# Single-residue changes in a minibinder against an Azospirillum protein

The target was the NAD/NADP transhydrogenase alpha subunit-like protein from Azospirillum.

Target sequence: MKTFILSDDAMGRPSAVLPAPTTTFTIVLSPGQAKMAPVPTGARVVLFSASAPFWARIGETAAVPTADVLDGNGPEANPVARALEGASLIGLAAASACAVSLSFYR

Starting minibinder sequence: HSRMELIKEAFEKFKSKMSSEYQNHVDILRHYIKEAEEHGKDELLRRIREAKKKFDEDTKEPIDQLIRDVENV

The predicted pose of the binder on its target:
Amino acid sequence: MKTFILSDDAMGRPSAVLPAPTTTFTIVLSPGQAKMAPVPTGARVVLFSASAPFWARIGETAAVPTADVLDGNGPEANPVARALEGASLIGLAAASACAVSLSFYR
Amino acid sequence: HSRMELIKEAFEKFKSKMSSEYQNHVDILRHYIKEAEEHGKDELLRRIREAKKKFDEDTKEPIDQLIRDVENV
């Protein structure tokens, strides 16, 4: 029998689920709108959940692409989880009305 | 539609975009101020400076778009 392999927490113990997030923000975007969200102090990871498709960039502004973006710095479509690596802001954009939930972890 | 109606339309789009950018920036700064006791003045200034840089980047396009819209009337 194979078991689900869990990653260890900071104390070397397996964790079956993520704990409650340290901070949650909601950003409401109108169609075509872009906004930025602050990264709370000490946050190292963000989880995204949204009511509609959205685009995100860690540490930079985002926009809904209207042309090819081949400079290596394009926004990500519907990211799920990302390390923040010291960023203080997250850029968000959506083509349709969209509420984006951001769950932060230290 | 007259040329003036088209120009007024372009300006209303510009106002809406700029108002949205301004409010978003204020909300971000409000959160940083709320956290200031936790991380202190130097980190607050770093975050404000970074936010200013992104706001400056974000506000260039609405102005450029207004210019293009008026040019095309």

All structures and effects on binding described here were computed, and none was measured.

## Design 1: E35R

Binder E35, in helix 2, was changed to arginine. The starting sequence, which served as the baseline, had no reliably modelled position on the target, so no partners could be assigned to the glutamate. Set against the baseline, E35R was predicted to underperform. The variant also lacked a dependable pose, leaving the effect of the charge reversal unexplained.

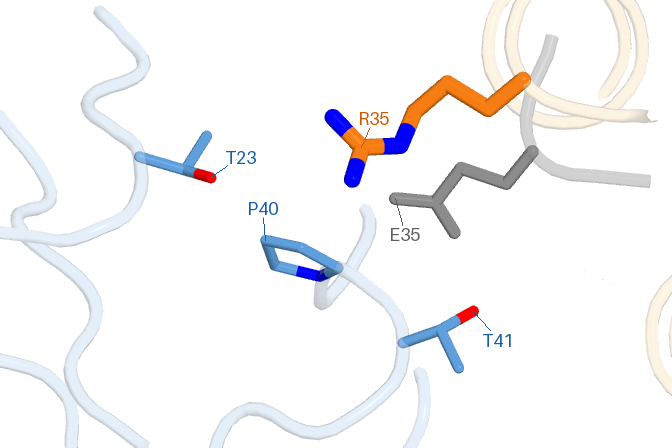
The E35R change beside target T23, P40 and T41, with the old side chain in gray, the new one in orange and target residues in blue. Dashes in these pictures mark polar contacts in a single prediction; a bond that most other predictions lack is treated as absent in the text.

## Design 2: I28M

Binder I28, also in helix 2 and without assignable contacts, became methionine. The predicted interaction between the target and the I28M variant suffered. Methionine is longer and more flexible than the β-branched isoleucine, but with the pose still uncertain, neither property could be tied to the result.

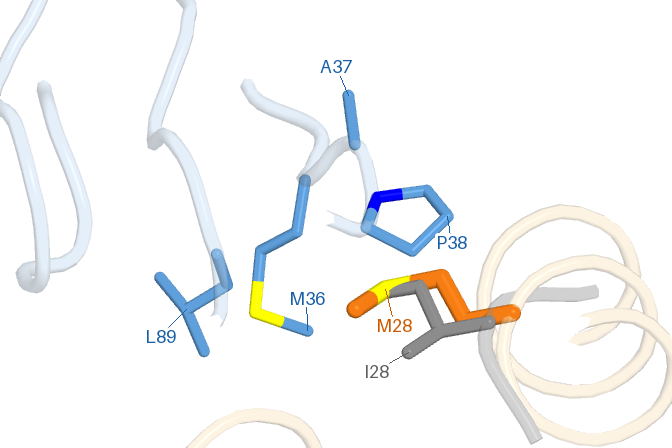
The I28M change beside target M36, A37, P38 and L89.

## Design 3: R47T

In helix 3, binder R47, whose partners were likewise unknown, was replaced by threonine. The calculation for R47T gave weaker binding to the target. The change removed a positive charge and much of the side chain's reach, although no trustworthy complex emerged to show whether that was the cause.

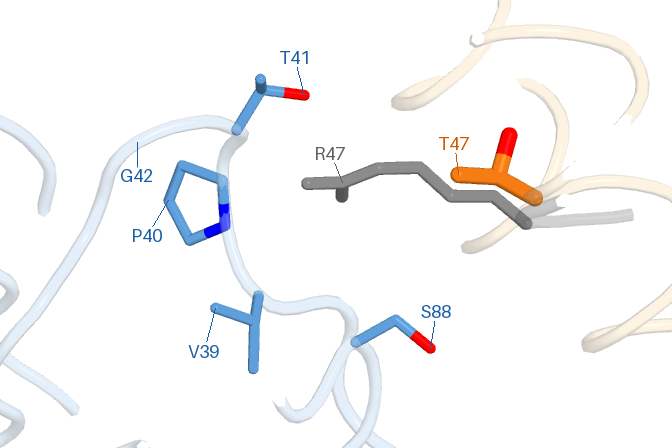
The R47T change beside target V39, P40, T41, G42 and S88.

## Design 4: S20D

Binder S20, a loop residue with no established contacts, became aspartate. As far as binding the target went, S20D was predicted to be roughly neutral. Adding a negative charge here left the binder's placement unresolved, and the baseline was retained.

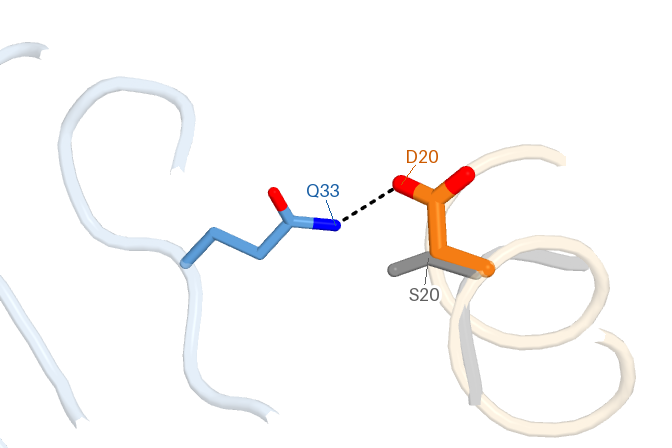
The S20D change beside target Q33.

## Design 5: R47A

Binder R47, still without defined partners, was cut back to alanine. R47A fell short of the baseline in the prediction and yielded no reliable pose. Alanine generally suits helices, so this result, together with that for threonine, suggested that arginine's length or charge was being missed.

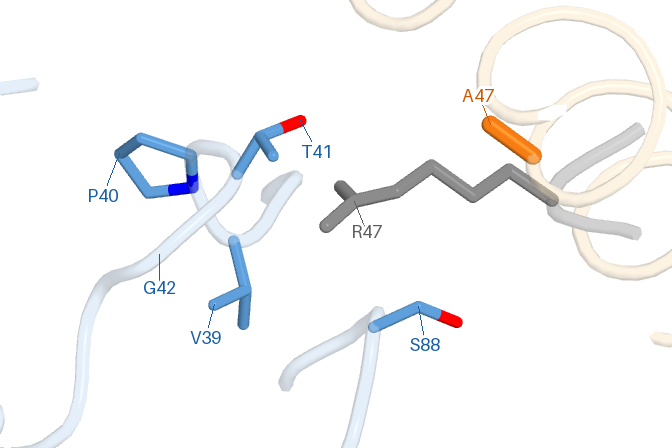
The R47A change beside target V39, P40, T41, G42 and S88.

## Design 6: H31Y

Binder H31, in helix 2, had no assignable contacts and was changed to tyrosine. The modelled interaction between the target and the H31Y variant benefited, and this design became the baseline.

The binder now adopted a credible pose, with Y31 resting against target F25 and P38, both in strands, and P40 in the adjoining loop. Aromatic rings pack well against proline and phenylalanine. The larger, less polar ring of tyrosine probably covered this nonpolar patch better than histidine could, helping to fix the binder in place.

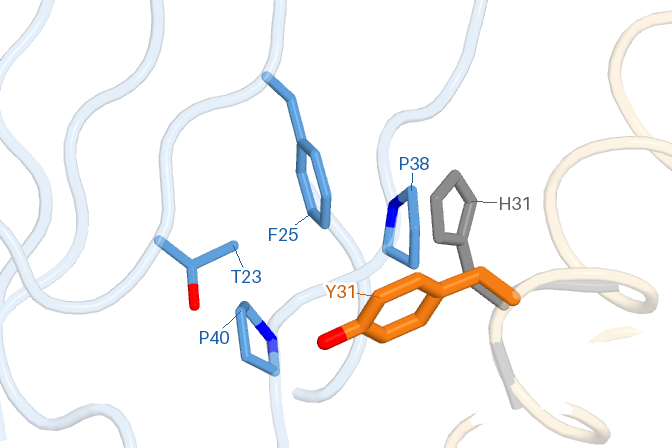
The H31Y change beside target T23, F25, P38 and P40.

## Design 7: Y32N

The next residue in helix 2, binder Y32, was changed to asparagine. The tyrosine had lain against target P38 and formed a hydrogen bond with the backbone of target S88. Tighter binding to the target was computed for Y32N, which was carried forward together with H31Y.

N32 only grazed P38. Elsewhere, binder E50 came to rest on target L89, while binder K54 lost a hydrogen bond to the backbone of target G59. These contacts did not readily explain the gain. One possibility is that accommodating the tyrosine hydroxyl near S88 had cost more than its hydrogen bond returned.

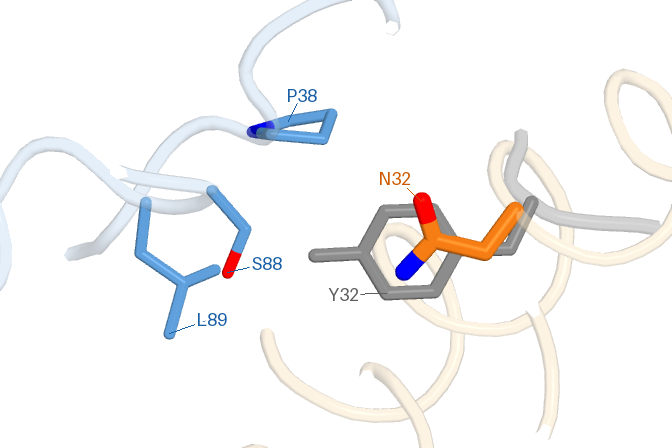
The Y32N change beside target P38, S88 and L89.

## Design 8: N24S

Binder N24, in helix 2, became serine. The asparagine had sat against target K35 and made a hydrogen bond to the backbone of target M36, in a strand. For predicted binding, N24S was strongly detrimental.

The complex could no longer be modelled with confidence. Serine can also form hydrogen bonds, but it is shorter and probably could not reproduce the amide's reach to the target backbone.

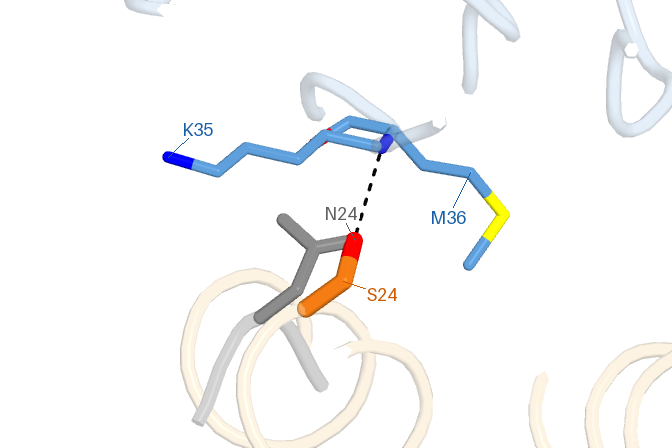
The N24S change beside target K35 and M36.

## Design 9: E35R

Arginine was again introduced at binder position 35, now in the baseline carrying H31Y and Y32N. Here E35 lay against target P40 and T41 and was hydrogen-bonded to both the backbone and side chain of T41. In this setting, E35R was predicted to approximately match the baseline, and it was not kept.

R35 made no persistent contact with the target. Binder Y31 lost its contact with P40, and binder R47 lost its hydrogen bond to T41, while binder H39 switched from packing against T41 to hydrogen bonding with it. That new bond may have offset some of the losses. The contrast with design 1 showed that one change can fare differently in different backgrounds.

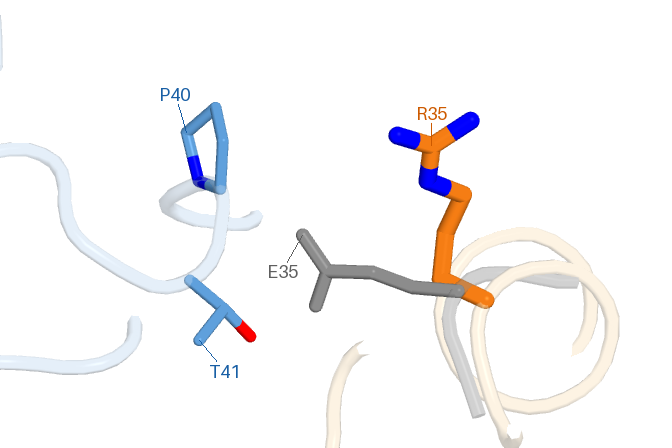
The E35R change beside target P40 and T41.

## Design 10: R47Y

Binder R47 was changed to tyrosine. In the baseline, the arginine made hydrogen bonds to target T41 and the backbone of target V39, and leaned on target S88. The predicted interaction between the target and the R47Y variant suffered greatly.

No dependable pose remained. Arginine carries several hydrogen-bond donors at the end of a flexible chain, which suits the exposed oxygens of a loop. A rigid ring with one hydroxyl probably could not make the same connections, and its bulk may have been an additional obstacle.

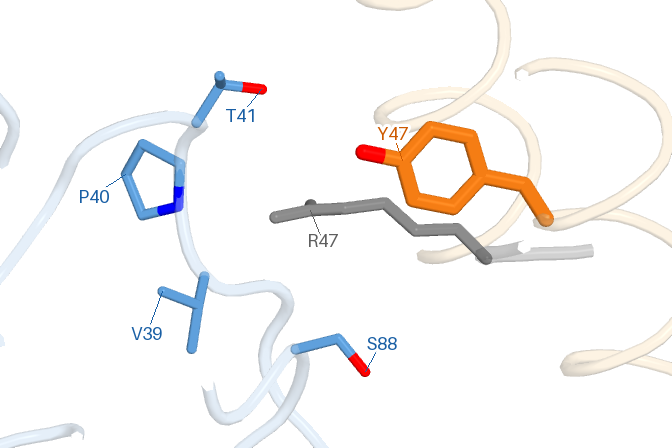
The R47Y change beside target V39, P40, T41 and S88.

## Design 11: V70I

Binder V70, in helix 4, had no lasting contact with the target and was enlarged to isoleucine. Computed binding for V70I was essentially unaltered, and the baseline stood. I70 also stayed clear of the target, as might be expected for a conservative change outside the interface. Binder E50 lost its contact with target L89 at no evident cost.

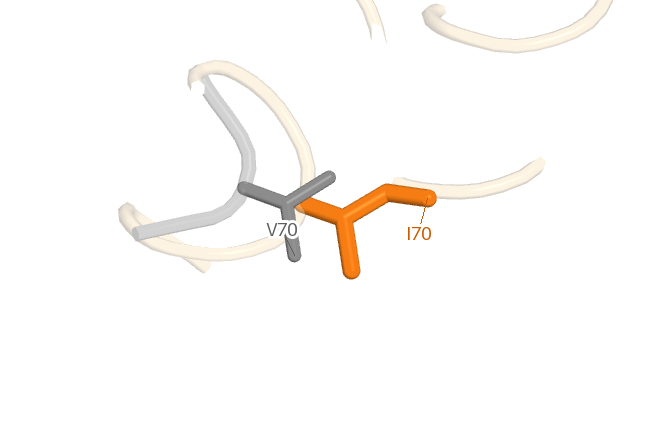
The V70I change, with no target residue near enough to be drawn.

## Design 12: N24A

Binder N24, which touched target K35 and bonded to the backbone of target M36, was changed to alanine. As far as predicted binding went, N24A was highly detrimental.

As with serine, the binder no longer had a well-defined position. Alanine has no side-chain hydrogen-bonding group and offers little surface for packing. Taken together, these variants suggested that the asparagine amide anchored this part of helix 2 to the target strand.

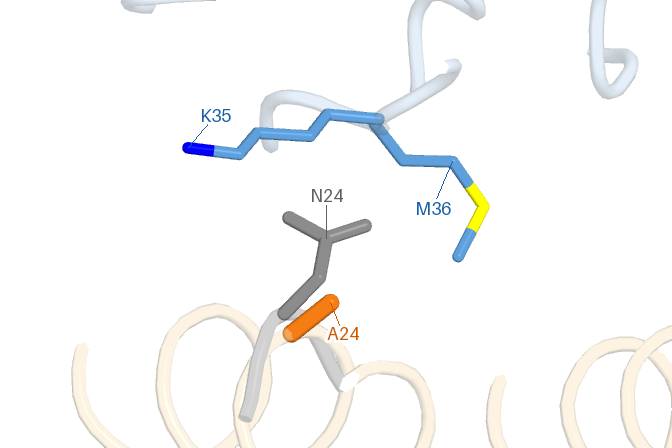
The N24A change beside target K35 and M36.

## Design 13: K54R

Binder K54, in helix 3, became arginine. The lysine had lain across target M36 and L89 and formed a salt bridge with target E60. K54R was predicted to perform about as well as the baseline and was not adopted.

R54 preserved those interactions, packed against E60 and added a hydrogen bond to the backbone of target G59. Binder E50, however, lost its hydrogen bond to target S88 and its contact with L89. The gains and losses may have cancelled. Either residue appeared to provide what the site needed: an aliphatic stem for the nonpolar surface and a positive tip for E60.

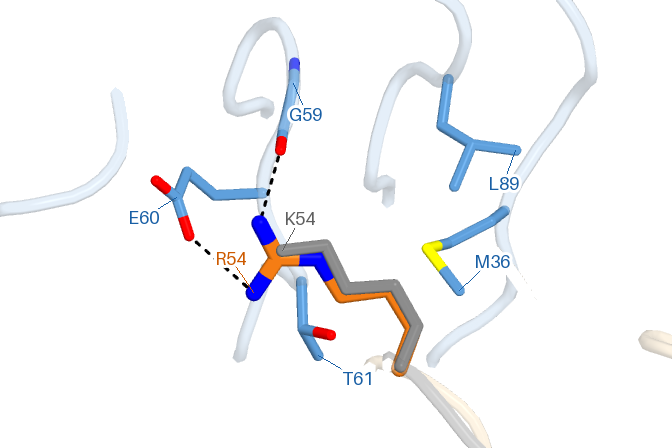
The K54R change beside target M36, G59, E60, T61 and L89.

## Design 14: R47T

Threonine was again placed at binder position 47, where arginine now bonded to target V39 and T41 and touched S88. The modelled interaction between the target and this R47T variant suffered.

T47 made no sustained contact with the target. Binder E35 and H39 also stopped packing against T41, and binder E50 lost its hydrogen bond to S88. Threonine was probably too short to span the gap, and the wider losses suggested that arginine had helped hold neighbouring residues against these target loops.

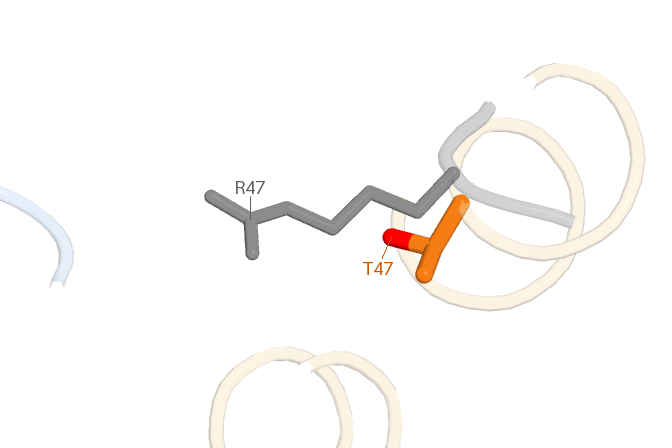
The R47T change, with the old binder superimposed on the new pose and no target residue near enough to be drawn.

## Design 15: E35K

Binder E35, which touched target P40 and T41 and was hydrogen-bonded to T41, was changed to lysine. The calculation for E35K gave virtually unaltered binding to the target, so the baseline was retained.

Like arginine, lysine found no stable partner on the target. Binder R47 again lost its hydrogen bond to T41, and binder H39 again traded packing for a hydrogen bond to that residue. The glutamate's contacts therefore seemed dispensable in this background, perhaps because H39 could compensate.

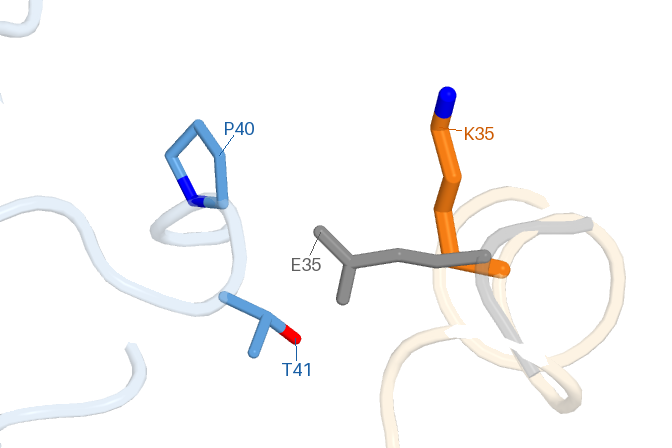
The E35K change beside target P40 and T41.

## Design 16: N32F

Binder N32, which made only glancing contact with target P38, was changed to phenylalanine. For binding the target, N32F was predicted to be strongly beneficial, and it became the baseline.

F32 packed against P38, and binder F55, in a loop, gained contact with target M36. Hydrogen bonds from binder S20 to target Q33 and from binder D58 to target T61 disappeared, as did the contact between binder E50 and target L89. Phenylalanine restored the ring of the original tyrosine without its hydroxyl. The predicted order of phenylalanine, then asparagine, then tyrosine suggested that aromatic packing helped here, whereas the hydroxyl carried a penalty large enough to outweigh it.

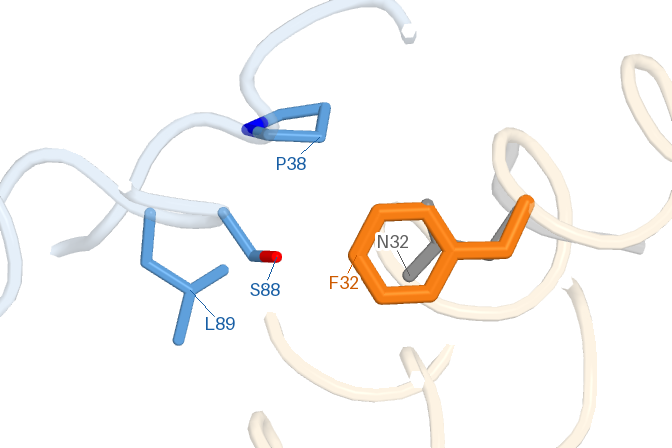
The N32F change beside target P38, S88 and L89.

## Final design: H31Y and Y32F

The best design came from design 16 and differed from the start by H31Y and Y32F, the latter reached through asparagine. It was predicted to bind far better than the starting sequence, and its interface was modelled with confidence.

Final minibinder sequence: HSRMELIKEAFEKFKSKMSSEYQNHVDILRYFIKEAEEHGKDELLRRIREAKKKFDEDTKEPIDQLIRDVENV

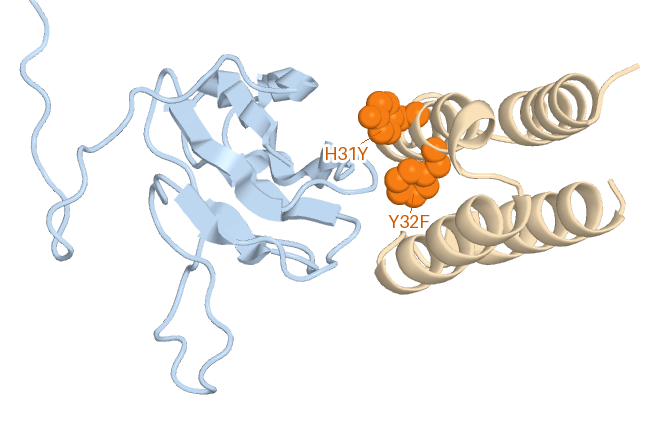
The whole final complex, with the target in pale blue, the binder in pale orange and the side chains that differ from the start as orange spheres.

## What the predictions favored

The predictions favored nonpolar packing over the target patch formed by F25, M36, P38, P40 and L89. Binder Y31 covered F25, P38 and P40, while F32 added a hydroxyl-free ring against P38. Binder I28 lay on M36, P38 and L89, and binder F55 also touched M36. Methionine at position 28 was disfavored, though it was tested only before a reliable pose existed.

Around that patch, the models favored polar side chains able to reach the target backbone: asparagine at binder position 24 for target M36, and arginine at position 47 for the backbone of target V39 as well as for T41. Position 54 accepted either lysine or arginine, lying across target M36 and L89 and pairing with E60. Binder E35 and H39 met target T41, and binder E50 bonded to target S88, but position 35 tolerated a positive charge once the pose was established. The changes tried at positions 20 and 70 made little difference.

The predictions argued against shortening N24, replacing R47 with a small or aromatic residue, or returning to histidine at position 31 or tyrosine at position 32. Extra hydrogen bonds did not by themselves improve predicted binding, which was best with aromatic rings on the proline-containing patch and the N24 and R47 anchors intact.